Improving a nanobody against a fern phytocyanin domain protein

The target is a phytocyanin domain-containing protein from the fern family Pteridaceae, and the sequence used may be just one domain of it. The binding site combines loops, strands and a short helical stretch. The binder is a 125-residue nanobody. All structures and binding outcomes here are computed, not measured.

Target sequence: MGVMCARRMTEFWALSVLLLAMAGWSSAGGYGKMIVVGGKEHWRFGYNYSAWAEASGPFHAGDTLVFIYKPSTFNGITVNHNVYKLHSRKAYEQCSFAQSIILANTTQGDPGFHFTLTERNRPVYFACGIGEGLHCNEGLMKFYVVPR

Starting binder: EVQLLESGGGLVQPGGSLRLSCAASGRTSGISLMGWFRQAPGKGREFVATIGLSRGNTYYGDSVKGRFTISRDNSKNTAYLQMNSLRAEDTAVYYCAALDLSKRPEGFFLIFDYWGQGTQVTVSS

Co-folded model of the target and the binder:
Amino acid sequence: MGVMCARRMTEFWALSVLLLAMAGWSSAGGYGKMIVVGGKEHWRFGYNYSAWAEASGPFHAGDTLVFIYKPSTFNGITVNHNVYKLHSRKAYEQCSFAQSIILANTTQGDPGFHFTLTERNRPVYFACGIGEGLHCNEGLMKFYVVPR
Amino acid sequence: EVQLLESGGGLVQPGGSLRLSCAASGRTSGISLMGWFRQAPGKGREFVATIGLSRGNTYYGDSVKGRFTISRDNSKNTAYLQMNSLRAEDTAVYYCAALDLSKRPEGFFLIFDYWGQGTQVTVSS
């Protein structure tokens, strides 16, 4: 009676340790989510990406942001987008593109520009640079993430 | 409904100046941007300038930077385009446009909701 119970408990304990190790290893596998910026709105003029980012978080290092955009013509006007990384919170708040880095030009949004978050605990500021602040300010085409 | 009325177009010599006006009337309280576009013969419509009505930020097309200045008079619901150092390539019909962000259809890019009839600017020697 005691021998059968002891073997069962030992076998159960060993299986529990193995399952925890496997679960811990899986959890340490990281956050490699593919996240479409703006969801089904994609990267367009006039959608509140700051609110979207706040609702879609938290973001993690290893996650990939996908910016979907393509040139379009409406009422004889060609509308384009790009993607910049802004250098500071002040530049982000002011939609200033001085010292910014272009991440993607107007042709790289179809089928989607992929940007993998690599640094943790530092803000990354994104904006559309079309119109030297027009799309960023008036079009609300900006957001930031702080990857965990 | 918003109506836009342009004025100030005309014939001018190279190097000259003109000032265009665009008066907005009707239900103007939702307008967030006013701006100018132009269309030269045989060309598509080109962005010239726009001004944000909330903070007064201004934005210019590359071909007009340093020569044109957009401004506004909120008490008159009017946007102005001061055009200096005019060149032959500035010859076009100039259209005033206004945008109401509350009317953004899903999936569209920059859309101006209201357009004036246009005013002709001709720069010739």

Residues are numbered sequentially along each chain, not by an antibody scheme. Initially, the binder's CDR2 faces the target helix around L134, N137 and E138, while CDR3 lies against target F45, F74 and V79. Each design adds substitutions to the baseline, the best design so far.

1. After G52K in CDR2 and L110Y in CDR3, the binder is predicted to roughly match the baseline in affinity. K52 forms a salt bridge with target E138, which glycine only grazed. Y110, however, loses leucine's packing on target F45 and V79 and finds no stable partner. Gain and loss may cancel, and the baseline stays.

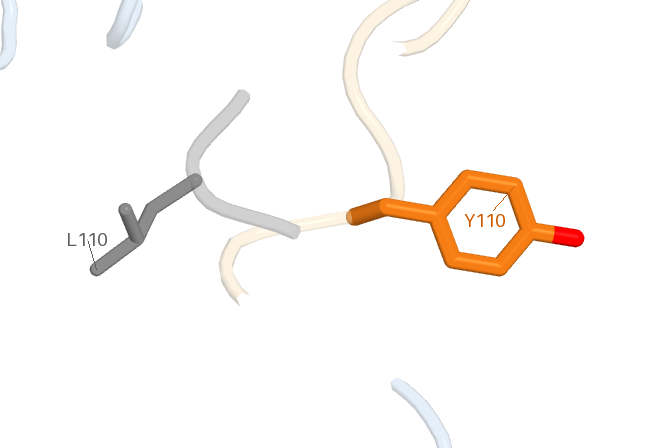
L110Y, with the old side chain gray and the new one orange; target residues, blue in these close-ups, are too distant to appear. Dashes in these pictures mark polar contacts in a single prediction; some don't hold up in repeat predictions, and the text doesn't count them.

2. The model says E106T with L110W, both in CDR3, greatly weakens the interface. E106 hardly reached target E41, whereas L110 sat against target F45 and V79. The variant cannot be placed reliably. Tryptophan may be too bulky for the leucine's spot, though the paired changes prevent firm blame.

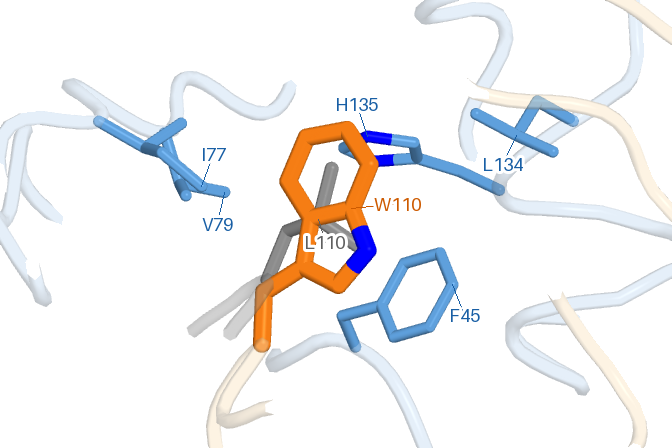
L110W near target F45, I77, V79, L134 and H135.

3. Should Y59F in CDR2 and F108Y in CDR3 be adopted, the target is expected to be held far more weakly. Y59 hydrogen-bonded to target N137 and E138, which phenylalanine's side chain cannot do. The other substitution adds a hydroxyl to a ring that rested on target F74. Either could be costly, and no dependable pose emerges to tell.

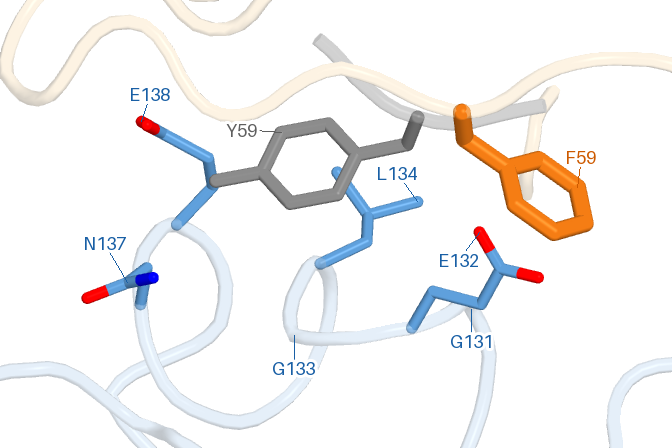
Y59F beside target G133, L134, N137 and E138.

4. Upon N57Q in CDR2, the complex is predicted to form less readily. N57 only brushed target N137 and E138, and glutamine carries the same amide one carbon farther out. The new binding mode is uncertain, and such faint original contacts do not explain the loss.

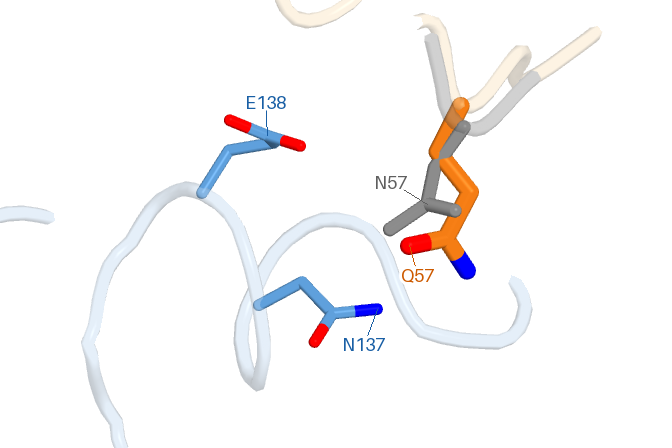
N57Q with target N137 and E138.

5. In this model, E106S with F109G appears to leave the binder much worse at binding the target. E106 had little contact, but F109 nestled among target R44, S72, V79 and H81. Removing the ring and adding flexible glycine may loosen CDR3, and the prediction settles on no clear arrangement.

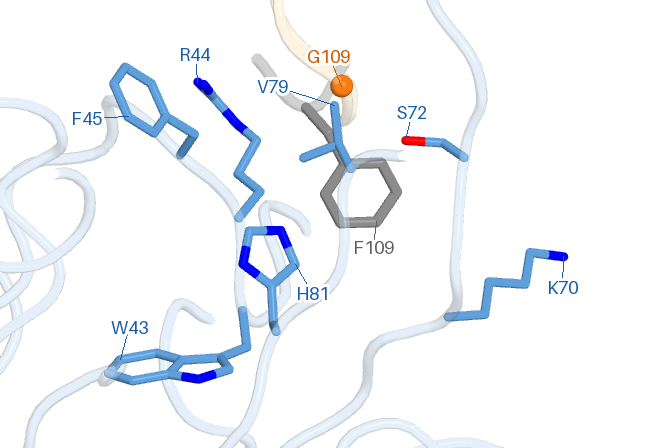
F109G among target R44, F45, S72, V79 and H81.

6. Assessed with R55K in CDR2 and F108S in CDR3, the binder far outperforms the baseline in predicted binding. Position 55 loses its hydrogen bond to target N137, and position 108 trades packing on target F74 for a backbone hydrogen bond to target R44. Binder L33, L101 and R104 gain contacts with target F45 and G46, while L110 and I111 lose packing. CDR3 seems to settle differently against the target loop, although neither substitution can claim sole credit. Both enter the baseline.

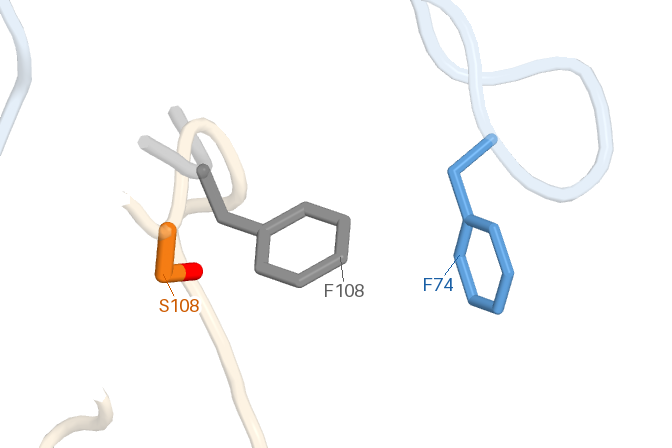
F108S next to target F74.

7. After F109G alone, the binder is expected to show a large loss in affinity. F109 now packs on target S72, and without its ring no trustworthy pose is found. With the rest of the loop as it stands, the phenylalanine seems needed to hold CDR3 in place.

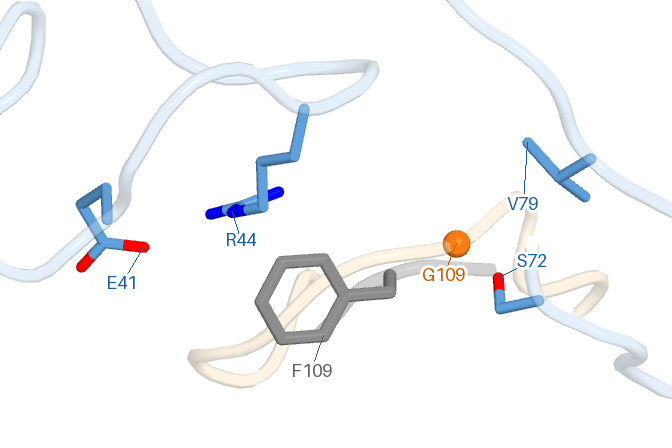
F109G with target E41, R44, S72 and V79.

8. The model says L101N with R104L in CDR3 severely weakens the interface. L101 lay against target G46 and L140. R104 hydrogen-bonded to the backbone of target F45, despite sitting near the like-charged target R44. The variant's placement is unresolved, but losing a nonpolar contact and a hydrogen-bond donor plausibly outweighs any relief from repulsion.

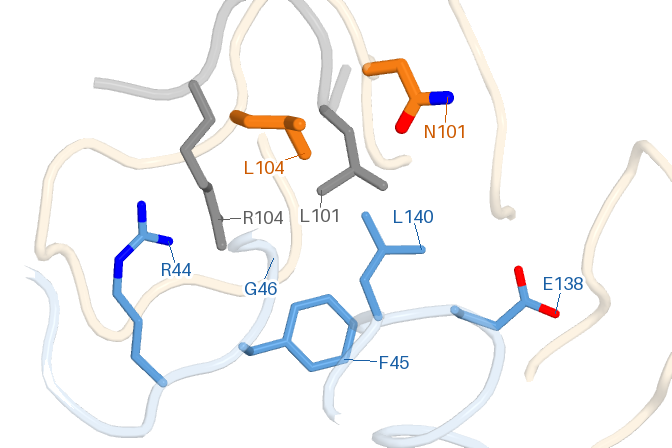
R104L and L101N around target R44, F45, G46 and L140.

9. Should S108Y be adopted, the model expects the target to be held more weakly. The backbone hydrogen bond from position 108 to target R44 disappears, and tyrosine scarcely meets that residue. A small side chain may let this part of CDR3 approach more easily.

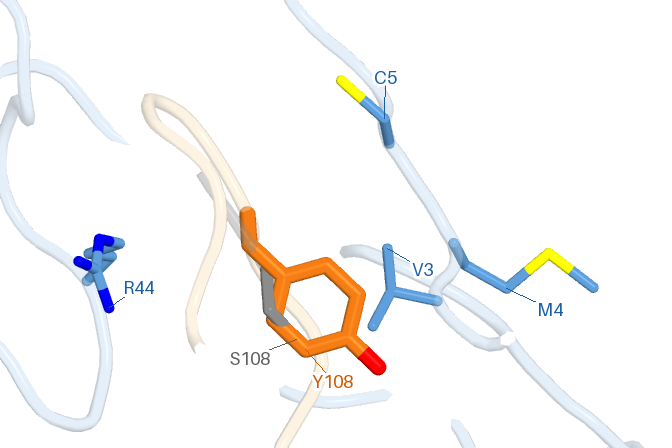
S108Y with target V3, M4, C5 and R44.

10. Upon T50F in CDR2 and S108W in CDR3, the complex forms less readily in the prediction. F50 largely loses threonine's packing on target L134. W108 keeps the backbone bond to target R44 and adds packing on target R44, G46 and Y47, but binder L33, L101 and G107 all lose contacts. Large rings may gain local contact while displacing their neighbors.

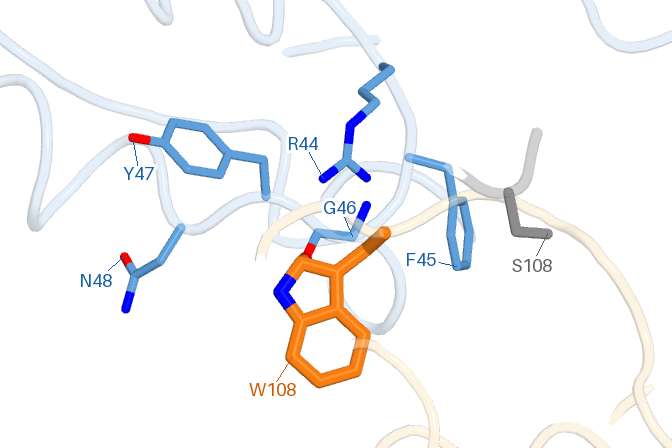
S108W alongside target R44, F45, G46 and Y47.

11. In this model, N57T appears to leave the binder about as good at binding as before. Where asparagine was marginal, threonine packs on target L134 and E138 and hydrogen-bonds to target N137 and E138. The pose shifts, however, and binder framework residues F37 and R45 come off target I77. These changes may offset each other, and the substitution is not kept.

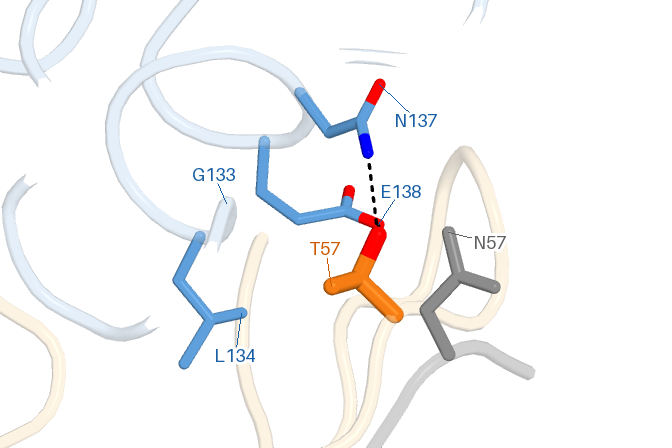
N57T against target G133, L134, N137 and E138.

12. Assessed with S32P and L33F in CDR1, the binder falls far short of the baseline in predicted binding. S32 was at the fringe of target E138, while L33 spanned target F45, L134 and E138. No convincing pose results. Proline may distort the loop, or phenylalanine may crowd a space that suited leucine.

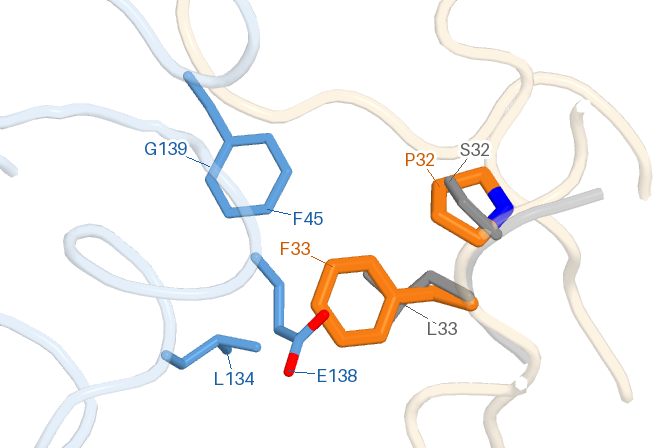
L33F and S32P near target F45, L134, E138 and G139.

13. After E106P with F109G, the binder shows a predicted gain in affinity. E106 had a salt bridge with target K40 but lay near the like-charged target E41; proline instead packs on target E41 and H42. G109 swaps packing on target S72 for a backbone hydrogen bond to it. The pose shifts, bringing the binder backbone at L53 and S54 onto target E138. F109G alone hurt this same baseline, so proline appears to change what the loop tolerates, perhaps by supplying rigidity. Both substitutions are carried forward.

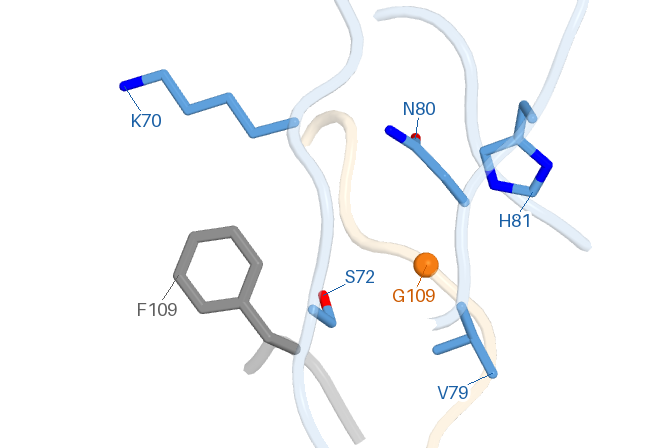
F109G with target K70, S72, V79, N80 and H81.

14. The model says N57T, applied to this baseline, strengthens the interface. Asparagine had by now reached target L134 and N137. Threonine keeps the L134 packing and the N137 hydrogen bond, and adds packing and hydrogen bonds with target E138. Binder T50 regains target L134, while L53 loses its backbone bond. The substitution was neutral in design 11, so its value probably depends on how the binder is already seated. It joins the baseline.

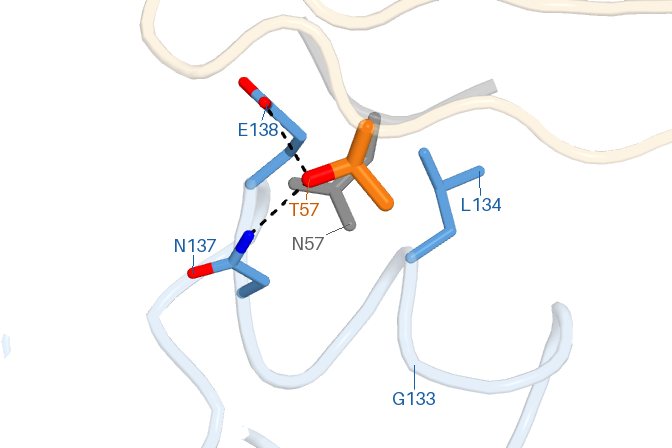
N57T beside target G133, L134, N137 and E138.

15. Should T57Y be adopted, the predicted hold on the target is far weaker. Tyrosine packs on target N137 and E138 and retains the backbone bond to E138, but loses threonine's other hydrogen bonds and its packing on target L134. A hydroxyl at the far end of a ring apparently cannot replace one close to the backbone.

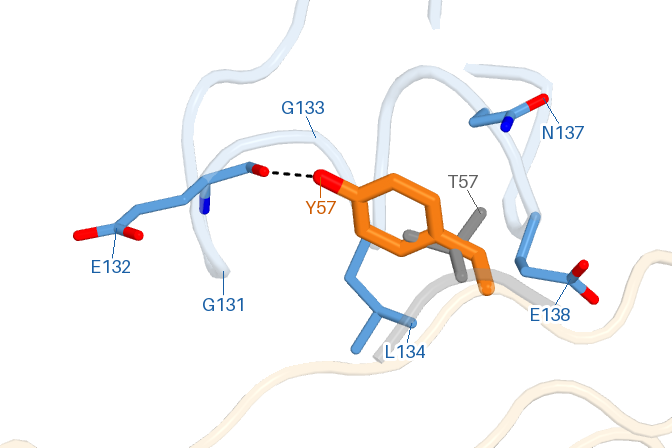
T57Y with target E132, L134, N137 and E138.

16. Upon Y59N in CDR2 and L110I in CDR3, the modelled complex forms much less readily. Y59 covered target G131 and E132, and L110 fitted against target F45 and H135. Asparagine offers less surface, and isoleucine branches nearer the backbone. With the variant's pose in doubt, the two effects cannot be separated.

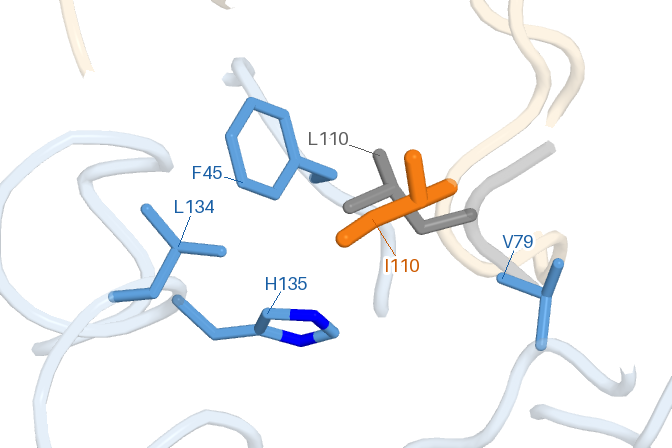
L110I near target F45, V79, L134 and H135.

17. In this model, G107R in CDR3 appears to leave the binder far worse at binding. Glycine made backbone-to-backbone hydrogen bonds with target E41 and K70, whereas arginine merely skims target H42. Binder P106 and L99 also lose packing, and binder K55 ends up near the like-charged target K142. The close backbone approach probably leaves no room for a side chain.

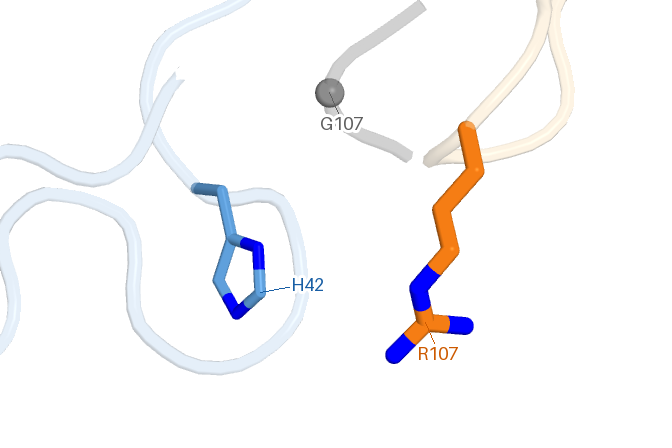
G107R next to target H42.

18. Assessed with L101K and G107D, the binder is predicted to underperform the baseline by a wide margin. A charged group replaces the leucine that packed on target F45, and an acid replaces the glycine bonded to target E41 and K70. No reliable pose is obtained. The result fits a need for glycine at 107, although L101K may contribute.

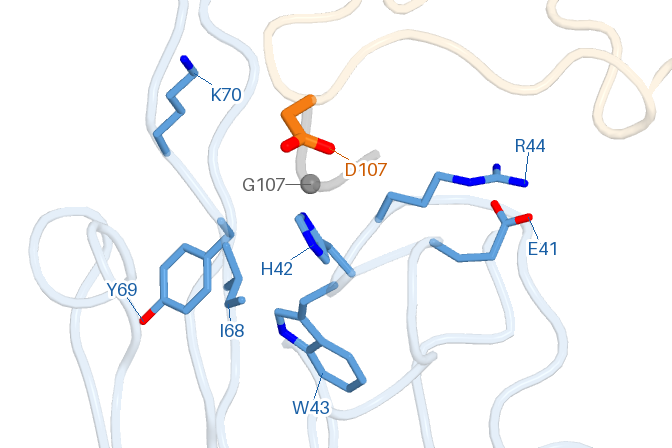
G107D among target E41, H42, R44, Y69 and K70.

The best overall is design 14, which carries R55K, N57T, E106P, F108S and F109G. Its predicted binding is far better than the starting binder's, and its interface is modelled with confidence.

Final binder: EVQLLESGGGLVQPGGSLRLSCAASGRTSGISLMGWFRQAPGKGREFVATIGLSKGTTYYGDSVKGRFTISRDNSKNTAYLQMNSLRAEDTAVYYCAALDLSKRPPGSGLIFDYWGQGTQVTVSS

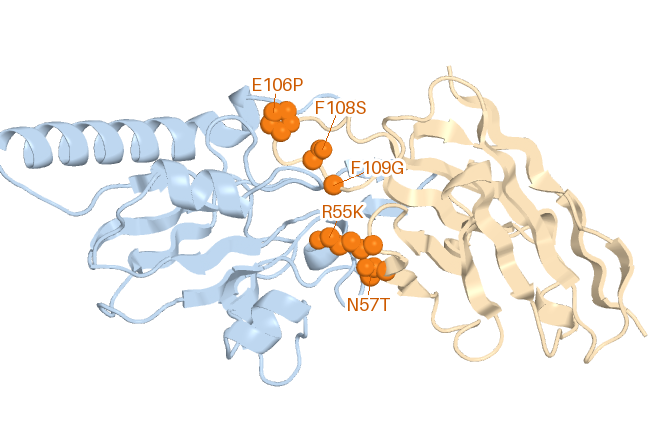
The final complex, with the target pale blue, the binder pale orange and the side chains that differ from the start as orange spheres.

Against this target, the predictions favor a CDR3 that binds through its backbone. Proline at 106 rests on target E41 and H42, and the small residues G107, S108 and G109 hydrogen-bond to target E41, K70, H81 and S72. At the helix, they favor threonine at 57, compact enough to pack on target L134 while bonding to target N137 and E138, supported by the backbone of binder K55 and G56.

Between these regions, binder leucines 33, 99, 101 and 110 give target F45 a nonpolar surround. At the edges, binder I111 and W115 cover target F74, binder Y59 lies on target G131 and E132, and binder K65 pairs with that same glutamate.

The predictions argue against longer or aromatic side chains at 57, replacing glycine at 107, large rings at 108, and glycine at 109 without proline at 106. Leucines 33, 101 and 110 and Y59 are best retained, though each was changed only alongside another substitution.